The starting design is a 94-residue minibinder that lays its second and third helices against the target, a DUF3010 family protein from Rhizobium sp. MHM7A. The structures and binding effects described here are model predictions, not experimental findings.

Target: MINAEQGRARPCLFEELKMAILGVDLDSKTLRWVEVHSNGTSHEAGASGRIVLTGTRDAEAMKRFAKAFQDVLTEIGPTKIAIKEKAETGRMRAGAASLKMEGLALYLADIPVEFISGSKINKCQATHSRLKDAELEAFKAAVCAAT

Starting design: SVDDFDDAFEDLKEALENVDPKDEEELRKIYEKLKKLRKKLQKFGDENIDKDSSEAEEEAYRKIARQYRRLKRKFKRIVEKSAKKAEKEKKKNQ

Predicted starting complex, target first:
Amino acid sequence: MINAEQGRARPCLFEELKMAILGVDLDSKTLRWVEVHSNGTSHEAGASGRIVLTGTRDAEAMKRFAKAFQDVLTEIGPTKIAIKEKAETGRMRAGAASLKMEGLALYLADIPVEFISGSKINKCQATHSRLKDAELEAFKAAVCAAT
Amino acid sequence: SVDDFDDAFEDLKEALENVDPKDEEELRKIYEKLKKLRKKLQKFGDENIDKDSSEAEEEAYRKIARQYRRLKRKFKRIVEKSAKKAEKEKKKNQ
Repeated sequence: MINAEQGRARPCLFEELKMAILGVDLDSKTLRWVEVHSNGTSHEAGASGRIVLTGTRDAEAMKRFAKAFQDVLTEIGPTKIAIKEKAETGRMRAGAASLKMEGLALYLADIPVEFISGSKINKCQATHSRLKDAELEAFKAAVCAAT
Repeated sequence: SVDDFDDAFEDLKEALENVDPKDEEELRKIYEKLKKLRKKLQKFGDENIDKDSSEAEEEAYRKIARQYRRLKRKFKRIVEKSAKKAEKEKKKNQ
């Protein structure tokens, strides 16, 4: 986009600088994230992506994951992280990779982290036509944290 | 180097403390400073942080990145409050 040549770039400046919640879903060895802007009644997705933990007992893999997540936090600049809650015990407990990724996300966060229950996410009817199905859980987590 | 970031962060902190939120030209100058600092931070990370980096190098990168994020969040808050006030005043005048 050619923003610098026209005075109509002013909405683009403020749009890029909107406050954001980072929605996060941890599934198997993949962290999926969605940048969400909310005004309370409308929820818009911005950037989205995924980060893969390539080994659960590999320090190099942990360092690569940590740097990648830190870089997402730096690029997006969210004011809150909303993570889909994972069971830590019992029959439905999350796997080791998911819990290790959650721990790294908590360690790296310098902003509030809110955990959103699967029940609350399942009740969330927010949709977004541009998002892949795999990204909807992360999106819904952020929507739940915004309301 | 880390020292170069300290100077840039102090300059940006002072600009943020003194900016009039209605001064759109000064807000744009601050945003340009933030964008330059982001590029510098990315270059630092790309050049110094890999599988062979030391704990000291990784800690330095984390600290610098956190300082940048803190300042960016402060700027976003100022811009958002300014935009909300302008929209509210617009509705009152209608």

At one end, the binder's R28, Y31, F75 and V79 cover a greasy patch formed by the target's L13, F14 and L17. Along the middle, binder R38, Y61, Y68 and R69 follow the target helix carrying Q70, T74 and E75. Binder R69 and R73 pair with target D110, and binder E58 with target K63. This design is the first incumbent, the best so far, which each step modifies and is compared against.

Step 1 makes R28Y/E80Q, giving what is likely a much poorer binder than the incumbent. R28 rested against target L13, while E80 only grazed target M19. The variant cannot be placed reliably, and these modest contacts do not explain why.

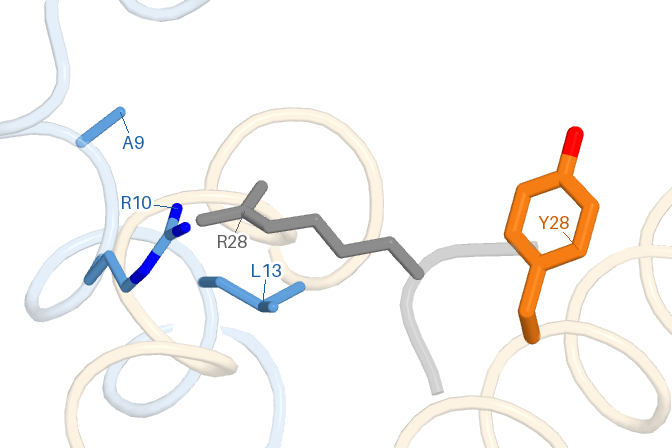
R28Y overlaid on the earlier pose near target R10 and L13, with the old side chain gray, the new one orange and target residues blue. These views use one predicted model apiece and draw its polar contacts as dashes; the discussion ignores those that don't recur across predictions.

Step 2 makes Y31R/R62F/R69L, and the binder is predicted to grip far more loosely, with no dependable pose. Y31 covered target L13 and L17, and R62 lay on target Q70. R69 hydrogen-bonded to target T74 and paired with D110, neither of which a leucine side chain can do. That loss, or a charge placed on the greasy patch, could be responsible.

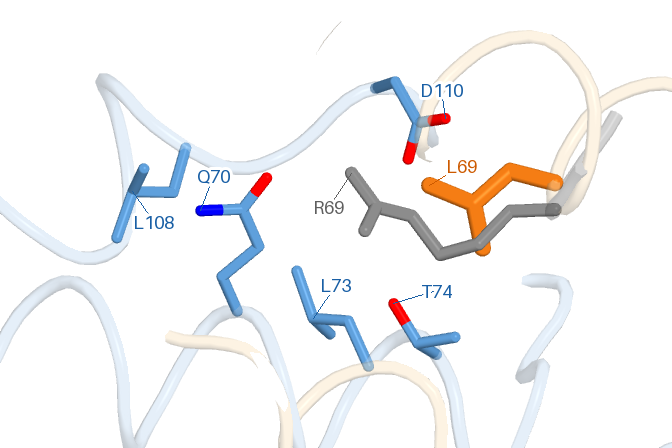
R69L overlaid on the earlier pose, with target L73, T74 and D110.

In step 3, the Y61Q/K76Q/V79W variant is expected to bind much less strongly. Y61 contacted target Q70 and D71, K76 hydrogen-bonded to the backbone of target I76 and G77, and V79 touched target F14. Glutamine may fall short of that backbone, or tryptophan may crowd the patch, but the pose is too uncertain to tell.

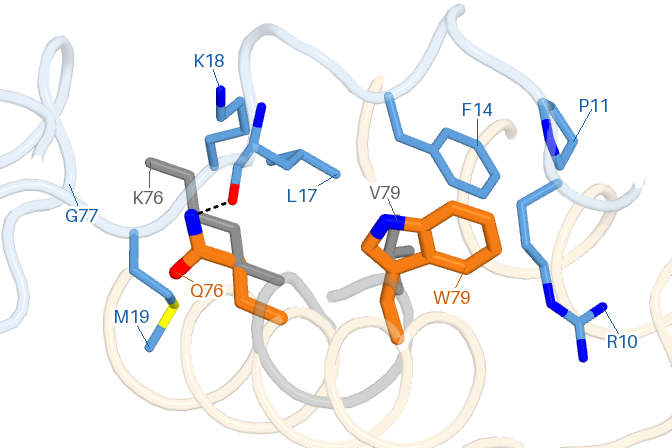
K76Q and V79W near target F14, L17, M19 and G77.

Following R28Q/E58M/F75W in step 4, predicted binding is far weaker and no clear pose emerges. The substitutions alter the contact with target L13, remove the charge facing target K63 and enlarge the ring on target L17. Crowding at position 75 is one possible cause.

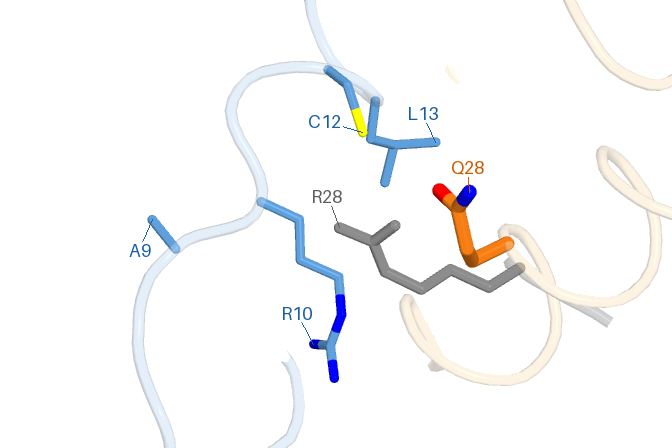
R28Q beside target R10, C12 and L13.

For Y31N/K51N/A65S in step 5, the modelled interface binds much worse and its geometry is unresolved. K51 lay against target E60, and A65 only brushed target Q70 and T74. Suspicion falls on Y31N, since a small polar amide is a poor cover for the target's L13 and L17, though it is not tested alone.

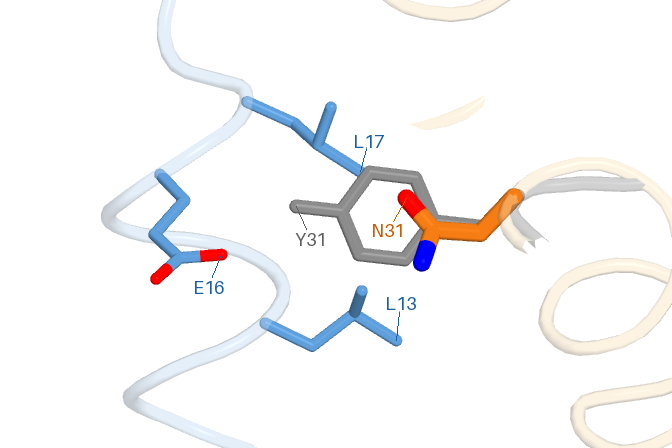
Y31N overlaid on the earlier pose, with target L13, E16 and L17.

Step 6 makes E58Q/E80A, likely a far poorer binder, again without a trustworthy pose. Glutamine cannot keep the salt bridge to target K63, and E80 hardly met the target. So small a change in contacts does not readily account for the drop.

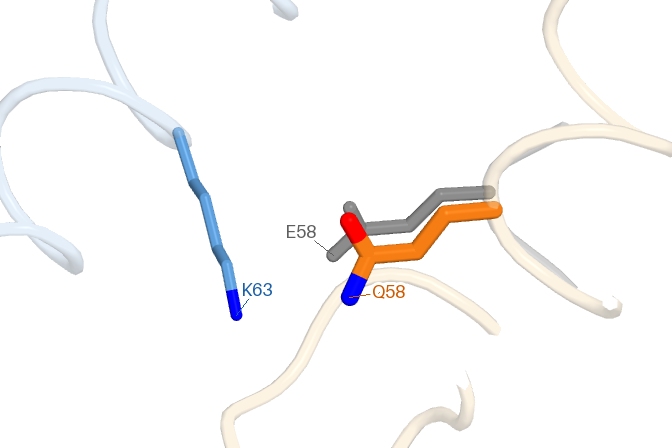
E58Q with target K63.

Once R28W/Y31W/R38H is made in step 7, the binder is expected to grip about as tightly as the incumbent. W28 lies on target R10 and L13. W31 keeps the cover on target L13 and L17 but drops the hydrogen bond to E16. H38 still touches target E75, without the salt bridge or the T74 contact. The patch seems to accept large rings here, although gains and losses may cancel. The starting design stays.

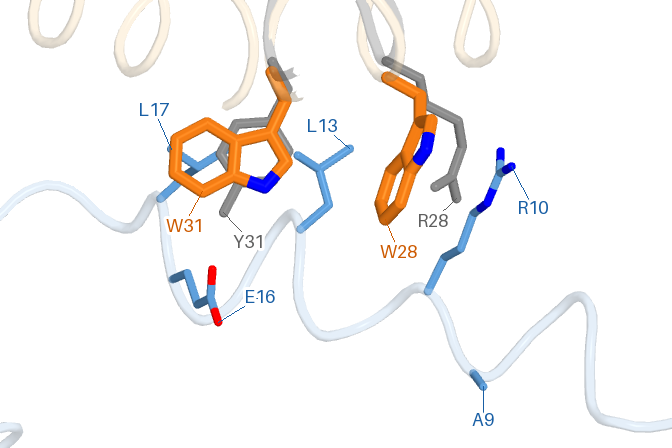
R28W and Y31W with target R10, L13, E16 and L17.

In step 8, the Q42I/K72F variant is predicted to bind more strongly and becomes the incumbent. Q42 had no lasting contact, whereas I42 sits against target T74 and E75. F72 gives up lysine's hydrogen bond to the target E75 backbone and lightly touches L17 and G77. Elsewhere, binder R28 gains a salt bridge to target E16, while R38 loses its bridge to E75. Added nonpolar contact plausibly helps, but the credit belongs to the pair.

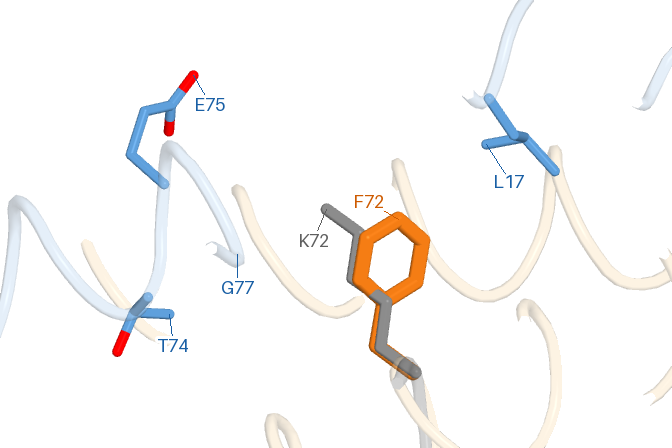
K72F with target L17, T74, E75 and G77.

Following I42R/A65Y in step 9, the binder is computed to bind much less tightly and has no reliable placement. A long, charged side chain replaces the isoleucine on target T74 and E75, and a bulky ring replaces the alanine against target Q70. Either might hold the helices apart.

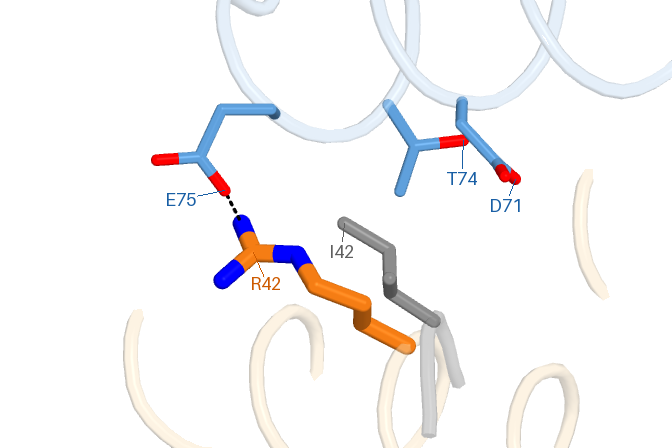
I42R near target D71, T74 and E75.

For R38Q/E58Q in step 10, the modelled interface binds about the same, and the incumbent stays. Q38 still lies on target T74 and E75, with its backbone hydrogen bond moving from E75 to T74. Q58 stays against target K63 without the salt bridge. Neither charge appears essential in this background.

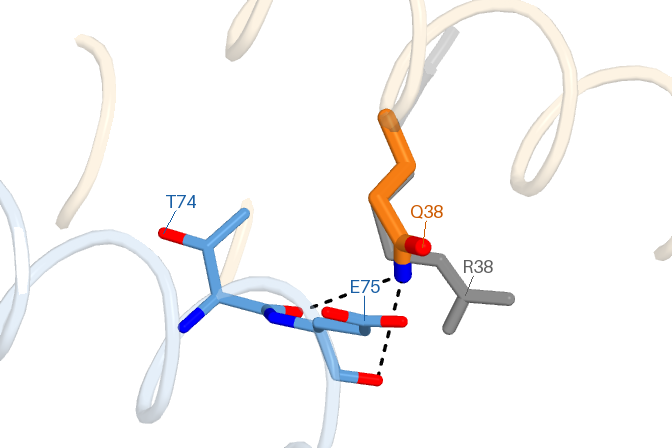
R38Q with target T74 and E75.

Step 11 makes R28W/I49D/E58W, likely a much poorer binder, and the pose changes. Position 28 loses its hold on target R10, P11, L13 and E16. D49 leaves target K67 for the backbone of G118, and W58 leaves K63 for R91 and M92. Since W28 was accommodated in step 7, the acid at 49 or the bulk at 58 is the likelier cause.

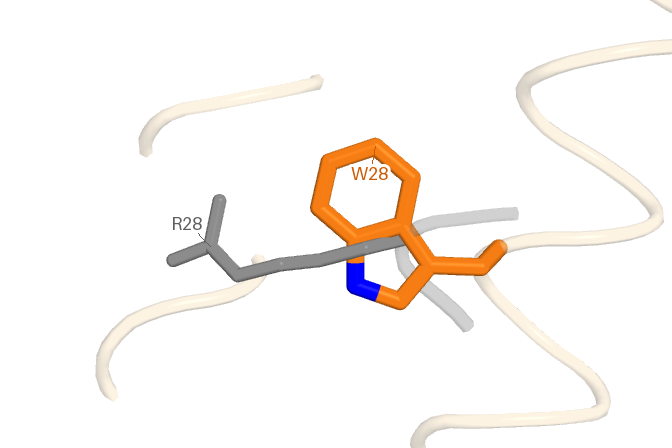
R28W with the earlier binder overlaid on the variant's pose, where no target residue is near enough to draw.

Once R38K/G45I/R73Y is made in step 12, the predicted grip is far looser and the binder shifts. K38 keeps target E75 but loses T74. I45 finds no stable contact where glycine grazed target K67. Y73 lies on target T79, I111 and P112 but cannot form the salt bridge to D110, and binder I42 and D46 lose their contacts too. The missing charge at 73 or the added bulk at 45 may drive the shift.

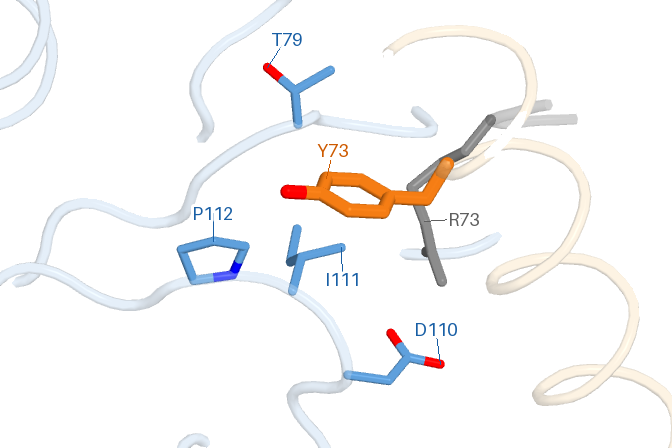
R73Y with target T79, D110, I111 and P112.

In step 13, the R28Y/E80Q variant is predicted to bind more strongly and is carried forward. Y28 lies on target R10, P11 and L13 and keeps the hydrogen bond to the P11 backbone. It sacrifices the E16 salt bridge but removes a positive charge beside R10, which may help. Position 80 moves from target F14 to M19, and binder R38 regains its bridge to target E75. The same pair fared badly in step 1, so its value evidently depends on Q42I/K72F being present.

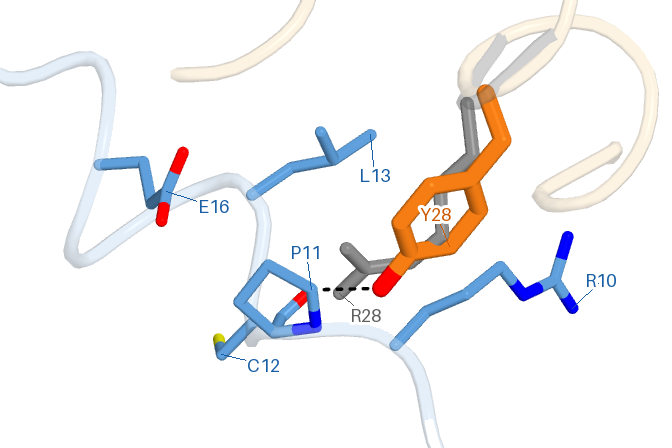
R28Y with target R10, P11, L13 and E16.

Following R69W/R73L in step 14, expected binding is far weaker, with no credible pose. Both arginines paired with target D110, and R69 also hydrogen-bonded to T74. Nonpolar replacements would leave that acid without either partner, a plausible reason for the loss.

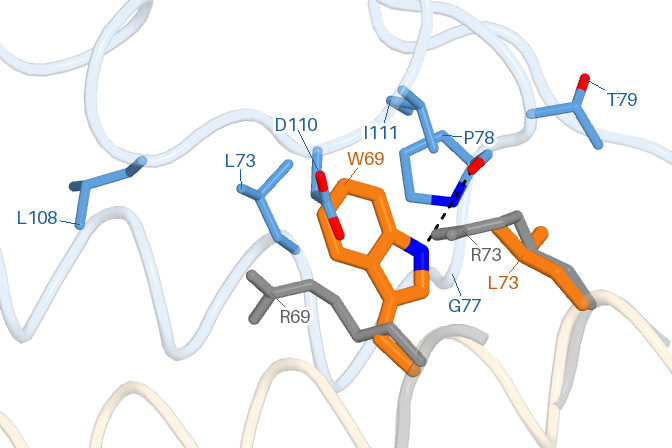
R69W and R73L near target L73, T79, D110 and I111.

For I30V/R38K/Y61F in step 15, the modelled interface binds better, making this the incumbent. Position 30 stays off the interface. K38 preserves arginine's contacts with target T74 and E75, including the salt bridge, so lysine alone is unlikely to explain step 12. F61 adds target Q70 to its K67 contact, and binder R77 and Q80 reach target M19 and the F14 backbone, respectively. These conservative changes may let the helices seat more closely.

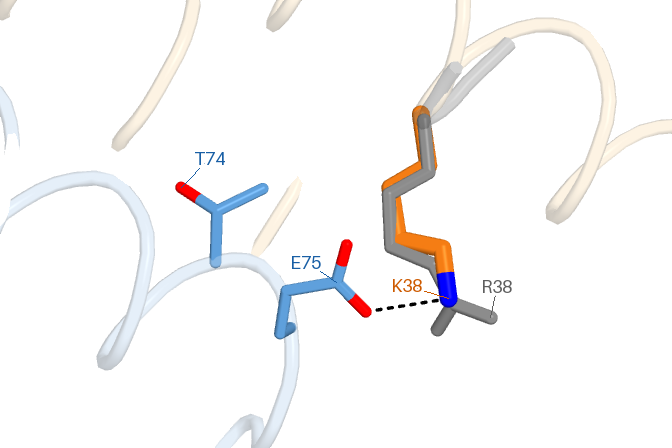
R38K with target T74 and E75.

Step 16 makes K33M/K43E/D52K/E58F, likely a better binder, and it becomes the incumbent. Positions 33 and 43 make no lasting target contact, and K52 just brushes target E60. F58 rests on target K63 without the salt bridge, while binder I49 now settles against target K63, R64 and K67. The hydrocarbon stems of these basic residues appear to suit nonpolar partners, though no substitution is isolated.

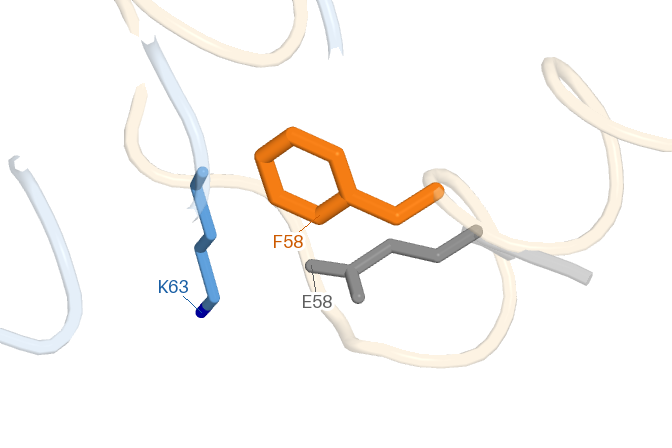
E58F with target K63.

Once I42T/F58K/F72L is made in step 17, the predicted grip is much looser and the pose is uncertain. I42 lay on target D71, F58 on K63, and F72 on L17 and G77. The substitutions trim nonpolar surface at all three sites and put a positive charge opposite target K63, any of which could hurt.

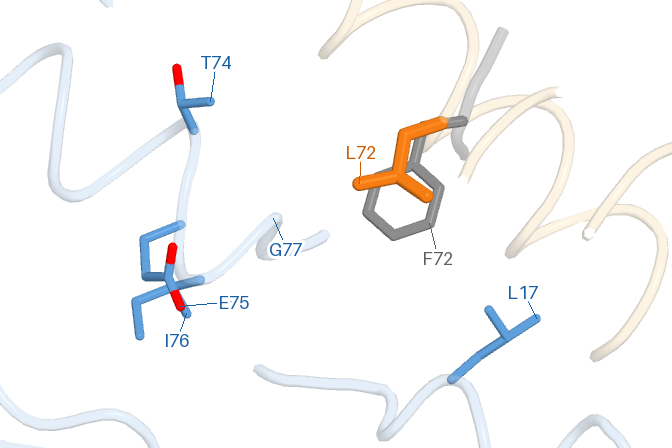
F72L near target L17, E75 and G77.

In step 18, the I42L/I49F/R73H/A83G variant is expected to bind far less strongly. L42 touches target D71 and T74 but loses the backbone hydrogen bond to K67. F49 keeps the same neighbors, and G83 retains only slight contact with target F14. H73 trades the target D110 salt bridge for hydrogen bonds to the G77 and P78 backbone. Binder E55 and F58 also let go of target K63. Losing R73 is a recurring suspect, though never an isolated one.

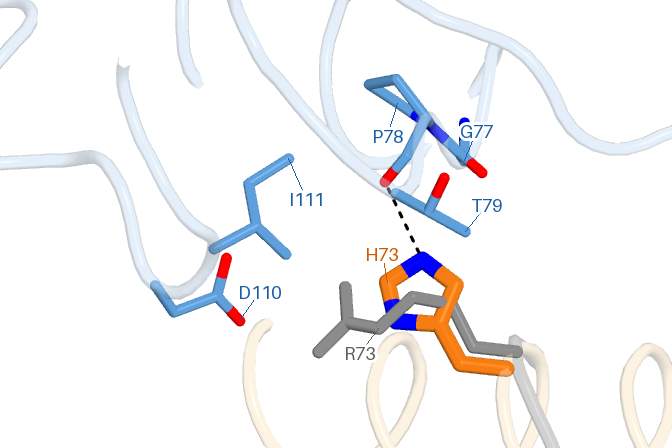
R73H with target G77, P78, T79 and D110.

The best design is the incumbent from step 16, predicted to bind far better than the start through a confidently modelled interface. It carries R28Y/I30V/K33M/R38K/Q42I/K43E/D52K/E58F/Y61F/K72F/E80Q.

Final design: SVDDFDDAFEDLKEALENVDPKDEEELYKVYEMLKKLKKKLIEFGDENIDKKSSEAEFEAFRKIARQYRRLFRKFKRIVQKSAKKAEKEKKKNQ

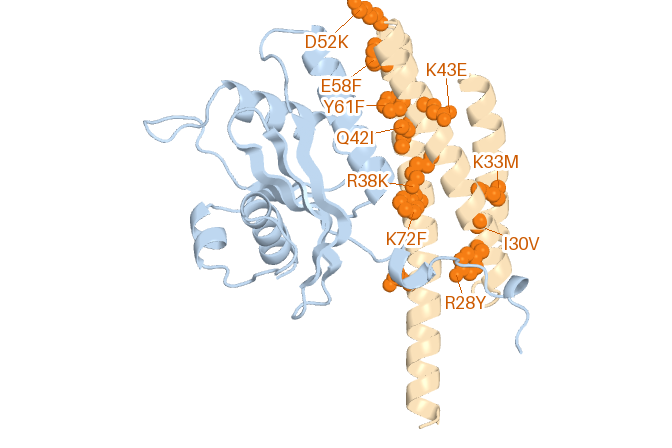
The final complex, with the target pale blue, the binder pale orange and side chains that differ from the start as orange spheres.

The predictions favor a binder that covers the target's L13, F14 and L17 with aromatic rings at 28, 31, 72 and 75 and small nonpolar residues at 79 and 83. Along the target helix from K63 to E75, they favor isoleucine at 42 and 49 and phenylalanine at 58 and 61. Polar anchors complete the interface: R69 and R73 on target D110, K76 on the backbone around target G77, and Q80 on the backbone of target F14 and L17. K38 pairs well with target E75, but the charges at 38 and 58 look negotiable.

The predictions argue against replacing R69 or R73, putting nonaromatic polar residues at 31, charging 42 or 49, and adding bulk at 45, 65, 75 or 79. These warnings all come from combined substitutions, and a combination that fares poorly in one background may be favored in another.